# Editing an antibody Fv against a DUF7489 domain-containing protein

The target, a DUF7489 domain-containing protein from Actinomycetes: MHEDEEWEGVVAGKSRNMPDGSNLYHYLKVTFTDGKTKKIRVDGSLWNAVSPGDEIVKRAGSDPAKK

The starting Fv, with heavy and light chains each numbered sequentially: VH: QVQLQESGPGLVKPSETLSLTCTVSGGSISEEDVFWGWIRQPPGKGLEWIGSILAGRKTFYNPSLKSRVTISVDTSKNQFSLKMNSMTAADTAVYYCARIELVPDEDDPDIVAQIFQYWGQGTLVTVSS VL: QSALTQPPSVSGAPGQRVAISCTGSSANIGAGNYVHWYQQLPRTAPKLLIYGNNKRASGVPDRFSGSQSGTSASLVITGLQPEDEADYFCQSLDASNFTYVFGTGTKVTVL

Predicted starting complex, target first:
């Protein structure tokens, strides 16, 4: 975990896959406040709690969360 | 194939509000990974992004126009609309709607490009008395 | 608002090479944001030509190429043909204010 990162963004899309054939990985496409968009891996609980258009925030020392 | 078509008045009086609608066919206005945008082009000049909407509800506006622009969605008609208040002669332009797609980079799929992939044909709006 | 700077016009004979510059700043191209290019034929909507600095959109001939370095980008047309006569716009993201910014446009004339 990158404990010192801080950012905010909007969920633009959701996806998930099983790259190792066993474990389900959850991803969000996030448009950040500077406008850049990246696909980031998140835990399943956050992924289930958000939909496209929702805001999410990452504070230093914490996992990303719905705003 | 996705298609977009602008509709609305071609003539607006100074100080009045422009109201344009973009009708989308061949895709859903509410689909994820897509922004729906408005862009304008004064005659003989360049392009200016006005604003866009994501997921039928999250709006983004050009800071230079934000105070007088509203973008909204009617999901039942598969349409999104532009309202621009306080029109002046400087707002005379061709107005385009567009579909802005999120496209993963082929070399690094965690990096996502945002491209204006589909455009409407444009509608000229003239601001005159 | 702020725009990416392009030359107003360039010209070339059929078969020649032309290059179109697109100059931005540290807030857009220099922040590592992609440059995309659009072709606009007379009285038509812009059409995507190059995306992600250097990737051709579907159906675009390989005589079109794009590149980016520092705060600038370039579109090159080799083997110039009469149908290439159009306006060309670059576009990027201005990260300082989350704004899609377009270039000022370049008219390509085929002599």
């Amino acid at each position: 975990m990158h404990e010192d990162e801080e950012w905010e963004g909007v969920v633009a899309g959701k996806s998930r896959n099983m790259p190792d054939g066993s474990n389900l990985y959850h991803y969000l496409k996030v448009t950040f406040t500077d406008g850049k968009t990246k696909k980031i891996r998140v835990d399943g609980s956050l992924w289930n709690a958000v939909s496209p258009g929702d805001e999410i925030v990452k504070r230093a020392g914490s996992d990303p969360a719905k705003k | 194939q996705v298609q977009l078509q602008e509709s609305g008045p071609g003539l607006v009086k100074p100080s009045e509000t422009l109201s344009l609608t973009c009708t989308v066919s061949g895709g859903s206005i509410s689909e994820e990974d897509v922004f729906w945008g408005w862009i304008r082009q004064p005659p003989g000049k360049g392009l200016e992004w006005i604003g866009s909407i994501l997921a039928g509800r999250k709006t983004f506006y050009n800071p230079s126009l934000k105070s007088r622009v509203t973008i909204s969605v009617d999901t039942s008609k598969n349409q999104f609309s532009l309202k621009m208040n306080s029109m002046t002669a400087a707002d005379t332009a061709v107005y385009y709607c567009a579909r802005i797609e999120l496209v993963p980079d082929e070399d690094d799929p965690d990096i996502v490009a945002q491209i204006f992939q589909y455009w409407g044909q444009g509608t000229l709006v003239t601001v005159s008395s | 608002q702020s725009a990416l700077t392009q030359p107003p016009s360039v010209s070339g004979a059929p078969g020649q090479r032309v290059a179109i510059s697109c100059t931005g700043s540290s807030a857009n191209i220099g922040a590592g944001n992609y440059v995309h290019w659009y072709q606009q034929l007379p009285r038509t909507a812009p059409k995507l030509l190059i995306y992600g600095n250097n990737k051709r959109a579907s159906g675009v001939p390989d005589r079109f190429s794009g590149s980016q370095s520092g705060t600038s980008a370039s579109l090159v047309i080799t083997g110039l043909q009469p149908e290439d006569e159009a306006d060309y716009f670059c576009q990027s993201l201005d990260a300082s204010n989350f704004t899609y910014v377009f270039g000022t446009g370049t008219k390509v004339t085929v002599l």

All structures and binding effects described here are computed predictions rather than measurements.

## 1. Light T99S

Light T99S is predicted to be neutral. The edit removes a methyl group in CDR-L3, and neither threonine nor serine makes steady contact with the target. Light A95 gains a contact with target D34, to no evident advantage. The starting sequence remains the working design.

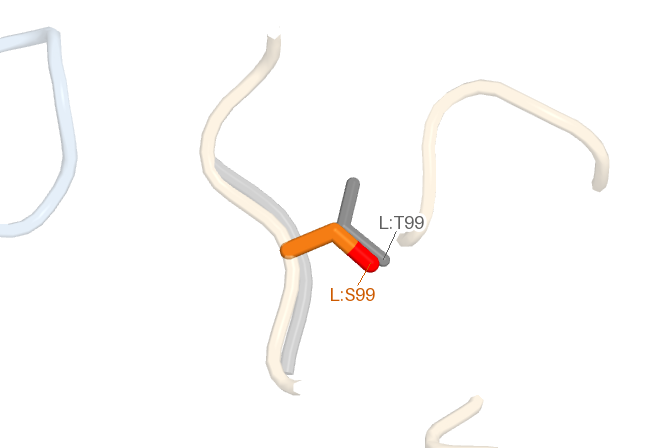
Light T99S, with the old side chain in gray and the new in orange; target residues, blue in these close-ups, are too distant to be drawn here. The close-ups each come from a single predicted structure, whose polar contacts are dashed; the discussion ignores those that don't recur across predictions.

## 2. Heavy F60H

Heavy F60H is predicted to be strongly deleterious. In CDR-H2, the phenylalanine rests against V10, a hydrophobic residue in a target strand. With histidine, the complex cannot be modelled with confidence. The smaller, more polar ring is probably a poor partner for valine, and F60 stays.

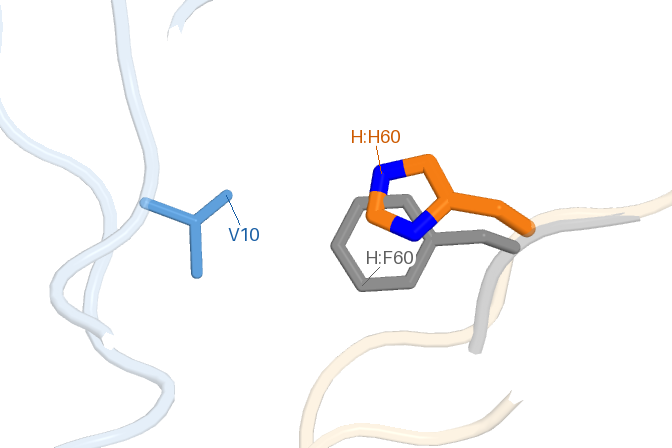
Heavy F60H laid onto the earlier design's pose, beside target V10.

## 3. Heavy L54V

For heavy L54V, the predicted effect is strongly deleterious. This CDR-H2 leucine touches target A12, and the valine mutant has no reliable binding pose. Valine is shorter and branches closer to the backbone, so it may fail to reach the alanine's small methyl group. Leucine is retained.

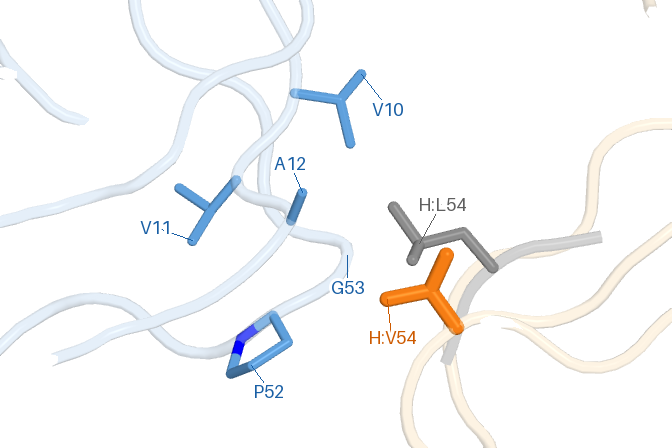
Heavy L54V with target V10, V11, A12, P52 and G53.

## 4. Heavy R57S

Heavy R57S is also predicted to be strongly deleterious. The CDR-H2 arginine engages three consecutive target residues: it hydrogen-bonds to the backbone of P52, lies against G53 and forms a salt bridge with D54. The serine mutant yields no trustworthy pose. Serine can hydrogen-bond, but it lacks the reach and charge that this site appears to need. The edit is dropped.

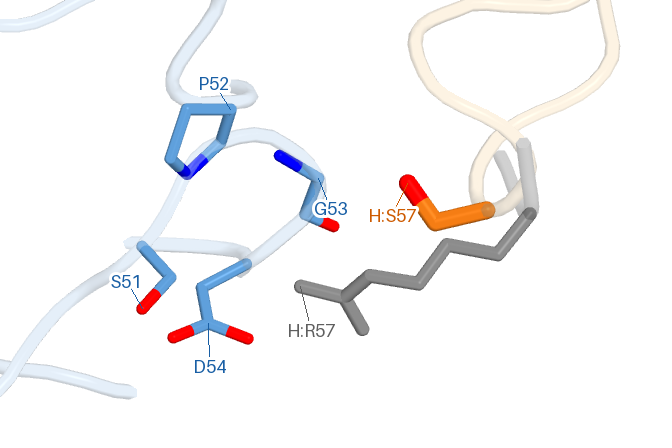
Heavy R57S superimposed on the earlier design's pose, with target S51, P52, G53 and D54.

## 5. Light A31E

The prediction for light A31E is strongly deleterious. In CDR-L1, the alanine hydrogen-bonds to target K36 through its backbone. A glutamate near a lysine might seem attractive, yet the mutant's placement on the target becomes uncertain. The contacts do not explain why, since glutamate has the same backbone groups, though its bulk or charge could disturb the loop. Alanine stays.

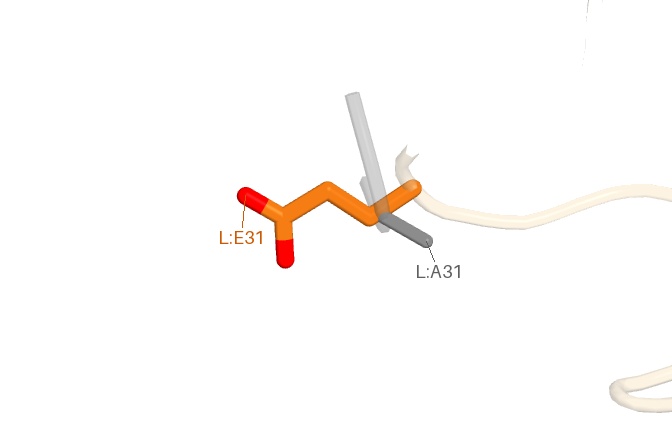
Light A31E, with no target residue near enough to be drawn.

## 6. Heavy K58R

Heavy K58R is predicted to be neutral. The CDR-H2 lysine lies against target V10 and forms a salt bridge with E55. Arginine preserves both interactions, adding close contact with E55 and a hydrogen bond to the backbone of target G53. These extras bring no clear gain, which suggests that either long, positive side chain serves. The working design keeps lysine.

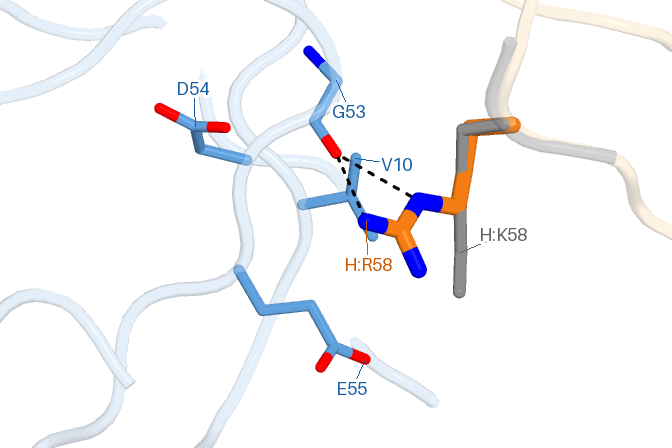
Heavy K58R with target V10, G53, D54 and E55.

## 7. Heavy R57A

Heavy R57A is expected to be strongly deleterious. Arginine's links to target P52, G53 and D54 disappear, and alanine makes no steady contact in their place. A small polar residue and a small nonpolar one have now both fared badly, supporting the inference that length and positive charge matter here, although these mutants cannot separate the two. R57 remains.

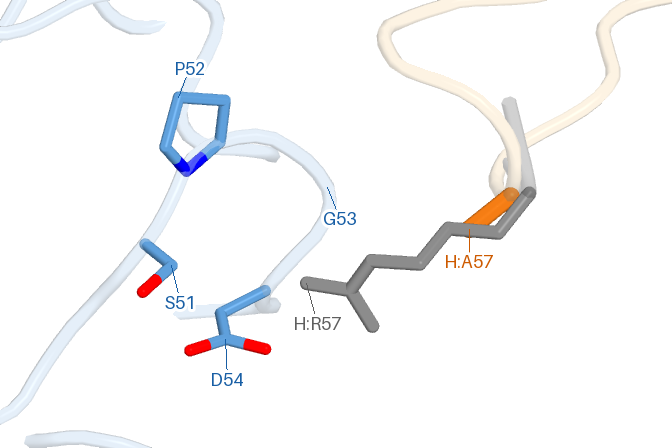
Heavy R57A with target S51, P52, G53 and D54.

## 8. Light L93Y

With light L93Y, the predicted effect is neutral. The CDR-L3 leucine sits against target G35 and K36, whereas tyrosine touches D34 and G35. Elsewhere, light N33 gains a hydrogen bond to target K36, and heavy K58 meets target G53. Heavy F35 loses contact with target T31, and light F98 with both T31 and D34. Gains and losses seem to balance, and the edit is not carried forward.

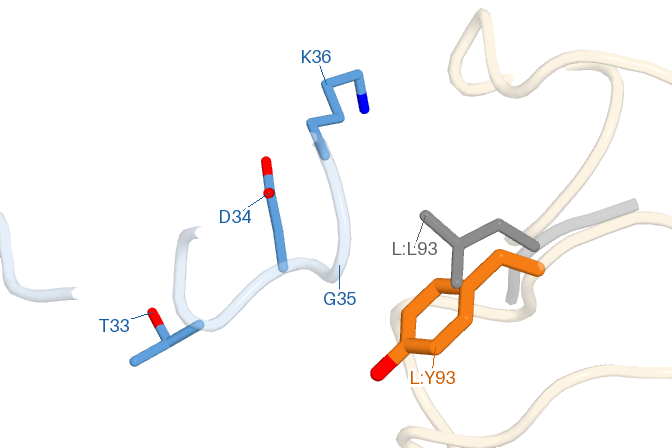
Light L93Y with target T33, D34, G35 and K36.

## 9. Light F98I

Light F98I is likewise predicted to be neutral. The CDR-L3 phenylalanine covers target T31, D34 and G35, while isoleucine only grazes T33, D34 and G35. The ring's closer fit therefore seems dispensable, at least when another nonpolar side chain takes its place. The working design is unchanged.

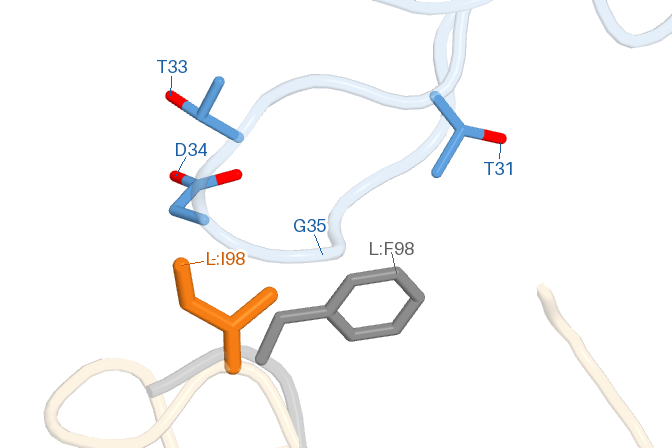
Light F98I with target T31, T33, D34 and G35.

## 10. Light L93R

Light L93R is predicted to be strongly deleterious. Arginine still touches target G35 and adds a hydrogen bond to its backbone, but the contact with K36 is lost, as is that between light F98 and target D34. The tyrosine mutant loses both of these without a predicted penalty, so charge is the likelier explanation: arginine brings a positive group close to target K36. Leucine is kept.

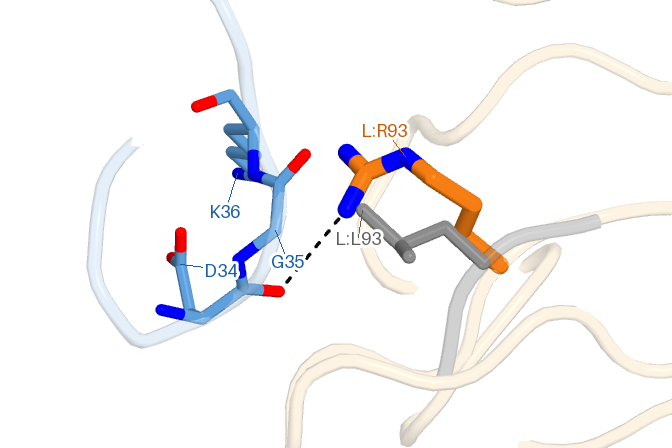
Light L93R with target D34, G35 and K36.

## 11. Heavy L54I

Heavy L54I is predicted to be deleterious, though less so than L54V. Isoleucine touches target V10 instead of A12, and heavy L102 in CDR-H3 loses contact with target T37. Because leucine and isoleucine are isomers, the difference probably lies in shape. Like valine, isoleucine branches at the beta carbon, which may hinder its fit against A12. The edit is set aside.

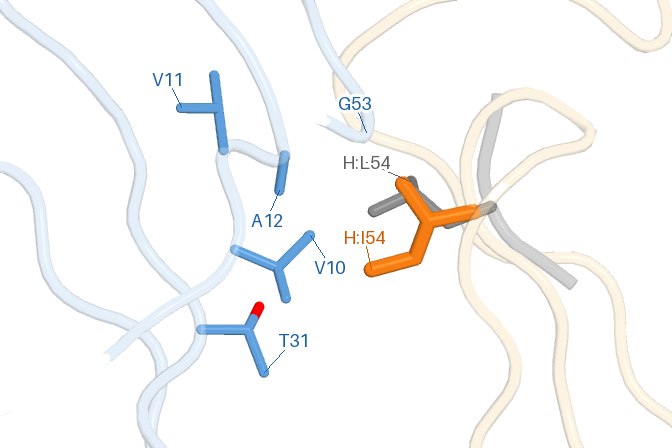
Heavy L54I with target V10, V11, A12, T31 and G53.

## 12. Light F98Y

A strongly deleterious effect is predicted for light F98Y. Phenylalanine lies along target T31, D34 and G35, but adding a single hydroxyl leaves the complex without a dependable pose. Since the smaller isoleucine is tolerated, the trouble may be extra length, or a polar group buried without a partner. F98 stays.

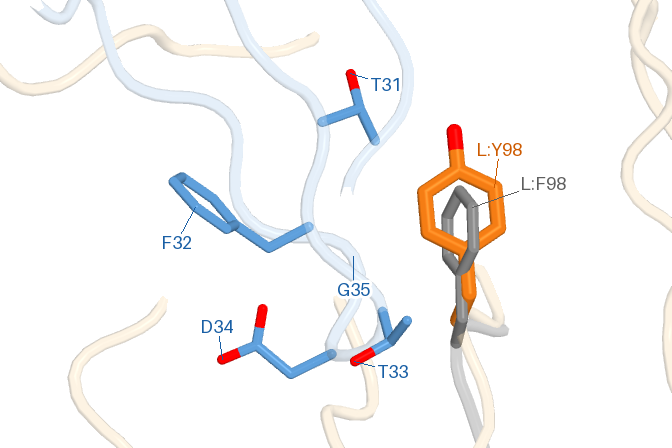
Light F98Y with target T31, F32, T33, D34 and G35.

## 13. Heavy S30T

Heavy S30T is predicted to be beneficial. Neither residue at this CDR-H1 position touches the target steadily. Light A95 gains a contact with target D34, but it also does so in the neutral T99S mutant, so the contacts do not account for the result. The added methyl might steady the loop carrying heavy E32 and D33, which do meet the target. This mutant becomes the working design.

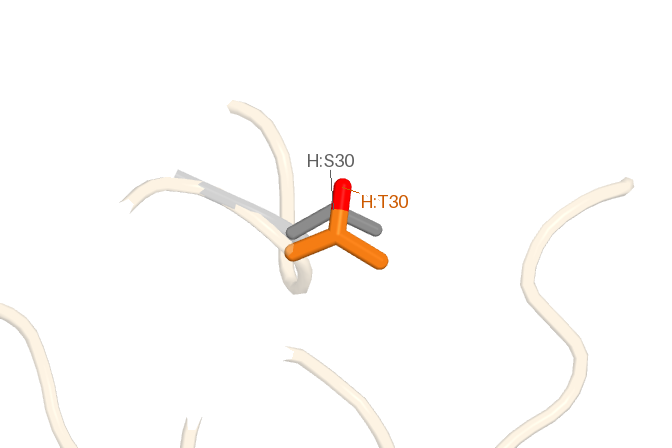
Heavy S30T, with no target residue close enough to be shown.

## 14. Heavy L54F

Heavy L54F, made on the S30T background, is predicted to be strongly deleterious. Leucine's contact with target A12 gives way to a complex that cannot be confidently modelled. The rigid ring may be too bulky for this space. With smaller, isomeric and larger replacements all faring worse, the site seems to select for leucine's shape beyond simple hydrophobicity. L54 is retained.

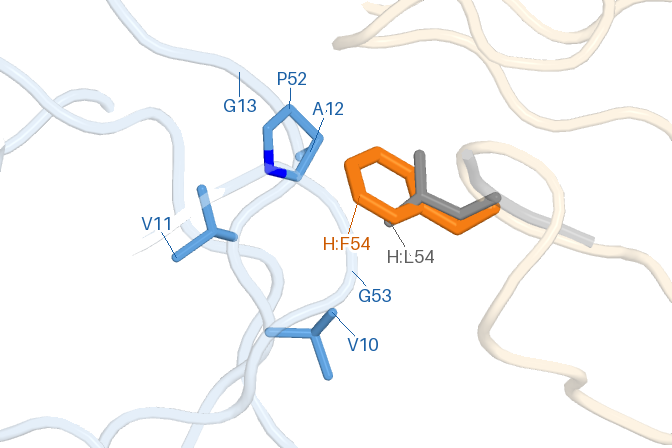
Heavy L54F laid onto the earlier design's pose, with target V10, V11, A12, G13, P52 and G53.

## 15. Heavy V112F

For heavy V112F, the predicted effect is beneficial. The CDR-H3 valine touches target T37 and K38 and forms a backbone-to-backbone hydrogen bond with T37. Phenylalanine keeps all of this and extends to K29 and K39. Lysines have long hydrocarbon stems beneath their charged tips, which plausibly give the ring a nonpolar surface to lie on.

Nearby, heavy D110 gains close contact and a salt bridge with target K39. Heavy K58 takes over from R57 in touching target G53, while heavy F35 loses contact with target A12 and light A95 with target D34. The edit joins S30T in the working design.

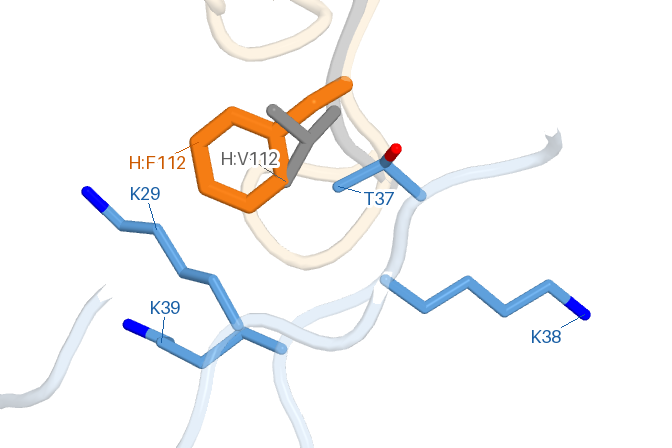
Heavy V112F with target K29, T37, K38 and K39.

## The final design

The best design overall carries heavy S30T/V112F. It has a confidently modelled interface and is predicted to bind far better than the starting Fv.

Its sequence is: VH: QVQLQESGPGLVKPSETLSLTCTVSGGSITEEDVFWGWIRQPPGKGLEWIGSILAGRKTFYNPSLKSRVTISVDTSKNQFSLKMNSMTAADTAVYYCARIELVPDEDDPDIFAQIFQYWGQGTLVTVSS VL: QSALTQPPSVSGAPGQRVAISCTGSSANIGAGNYVHWYQQLPRTAPKLLIYGNNKRASGVPDRFSGSQSGTSASLVITGLQPEDEADYFCQSLDASNFTYVFGTGTKVTVL

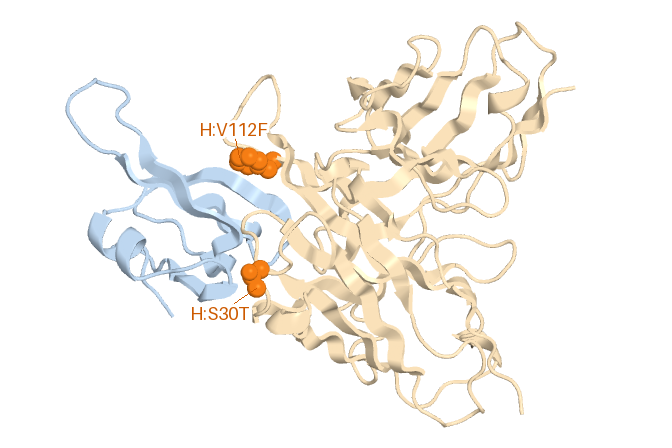
The final complex, with the target in pale blue, the binder in pale orange and the side chains that differ from the start as orange spheres.

## What this target wants from a binder

The predictions favor a precise fit from CDR-H2. Heavy L54 and F60 supply nonpolar contact with target A12 and V10, and every replacement tried is computed to weaken binding. Long, positive side chains suit the neighboring acidic residues: arginine at heavy 57 for target D54, and lysine or arginine at heavy 58 for E55.

Along the target's lysine-rich strand, the models favor phenylalanine over valine at heavy 112, with backbone hydrogen bonds from heavy F112 and D110 to target T37 and K39. Heavy D33 and D110 pair with target K29 and K39, although neither aspartate is tested by an edit. Threonine is preferred to serine at heavy 30, apparently through an indirect effect.

Around target D34 to K36, the light chain tolerates leucine or tyrosine at 93 and phenylalanine or isoleucine at 98. The predictions argue against arginine at light 93, tyrosine at light 98 and glutamate in place of light A31, and against small residues at heavy 57, histidine at heavy 60 and beta-branched or aromatic side chains at heavy 54.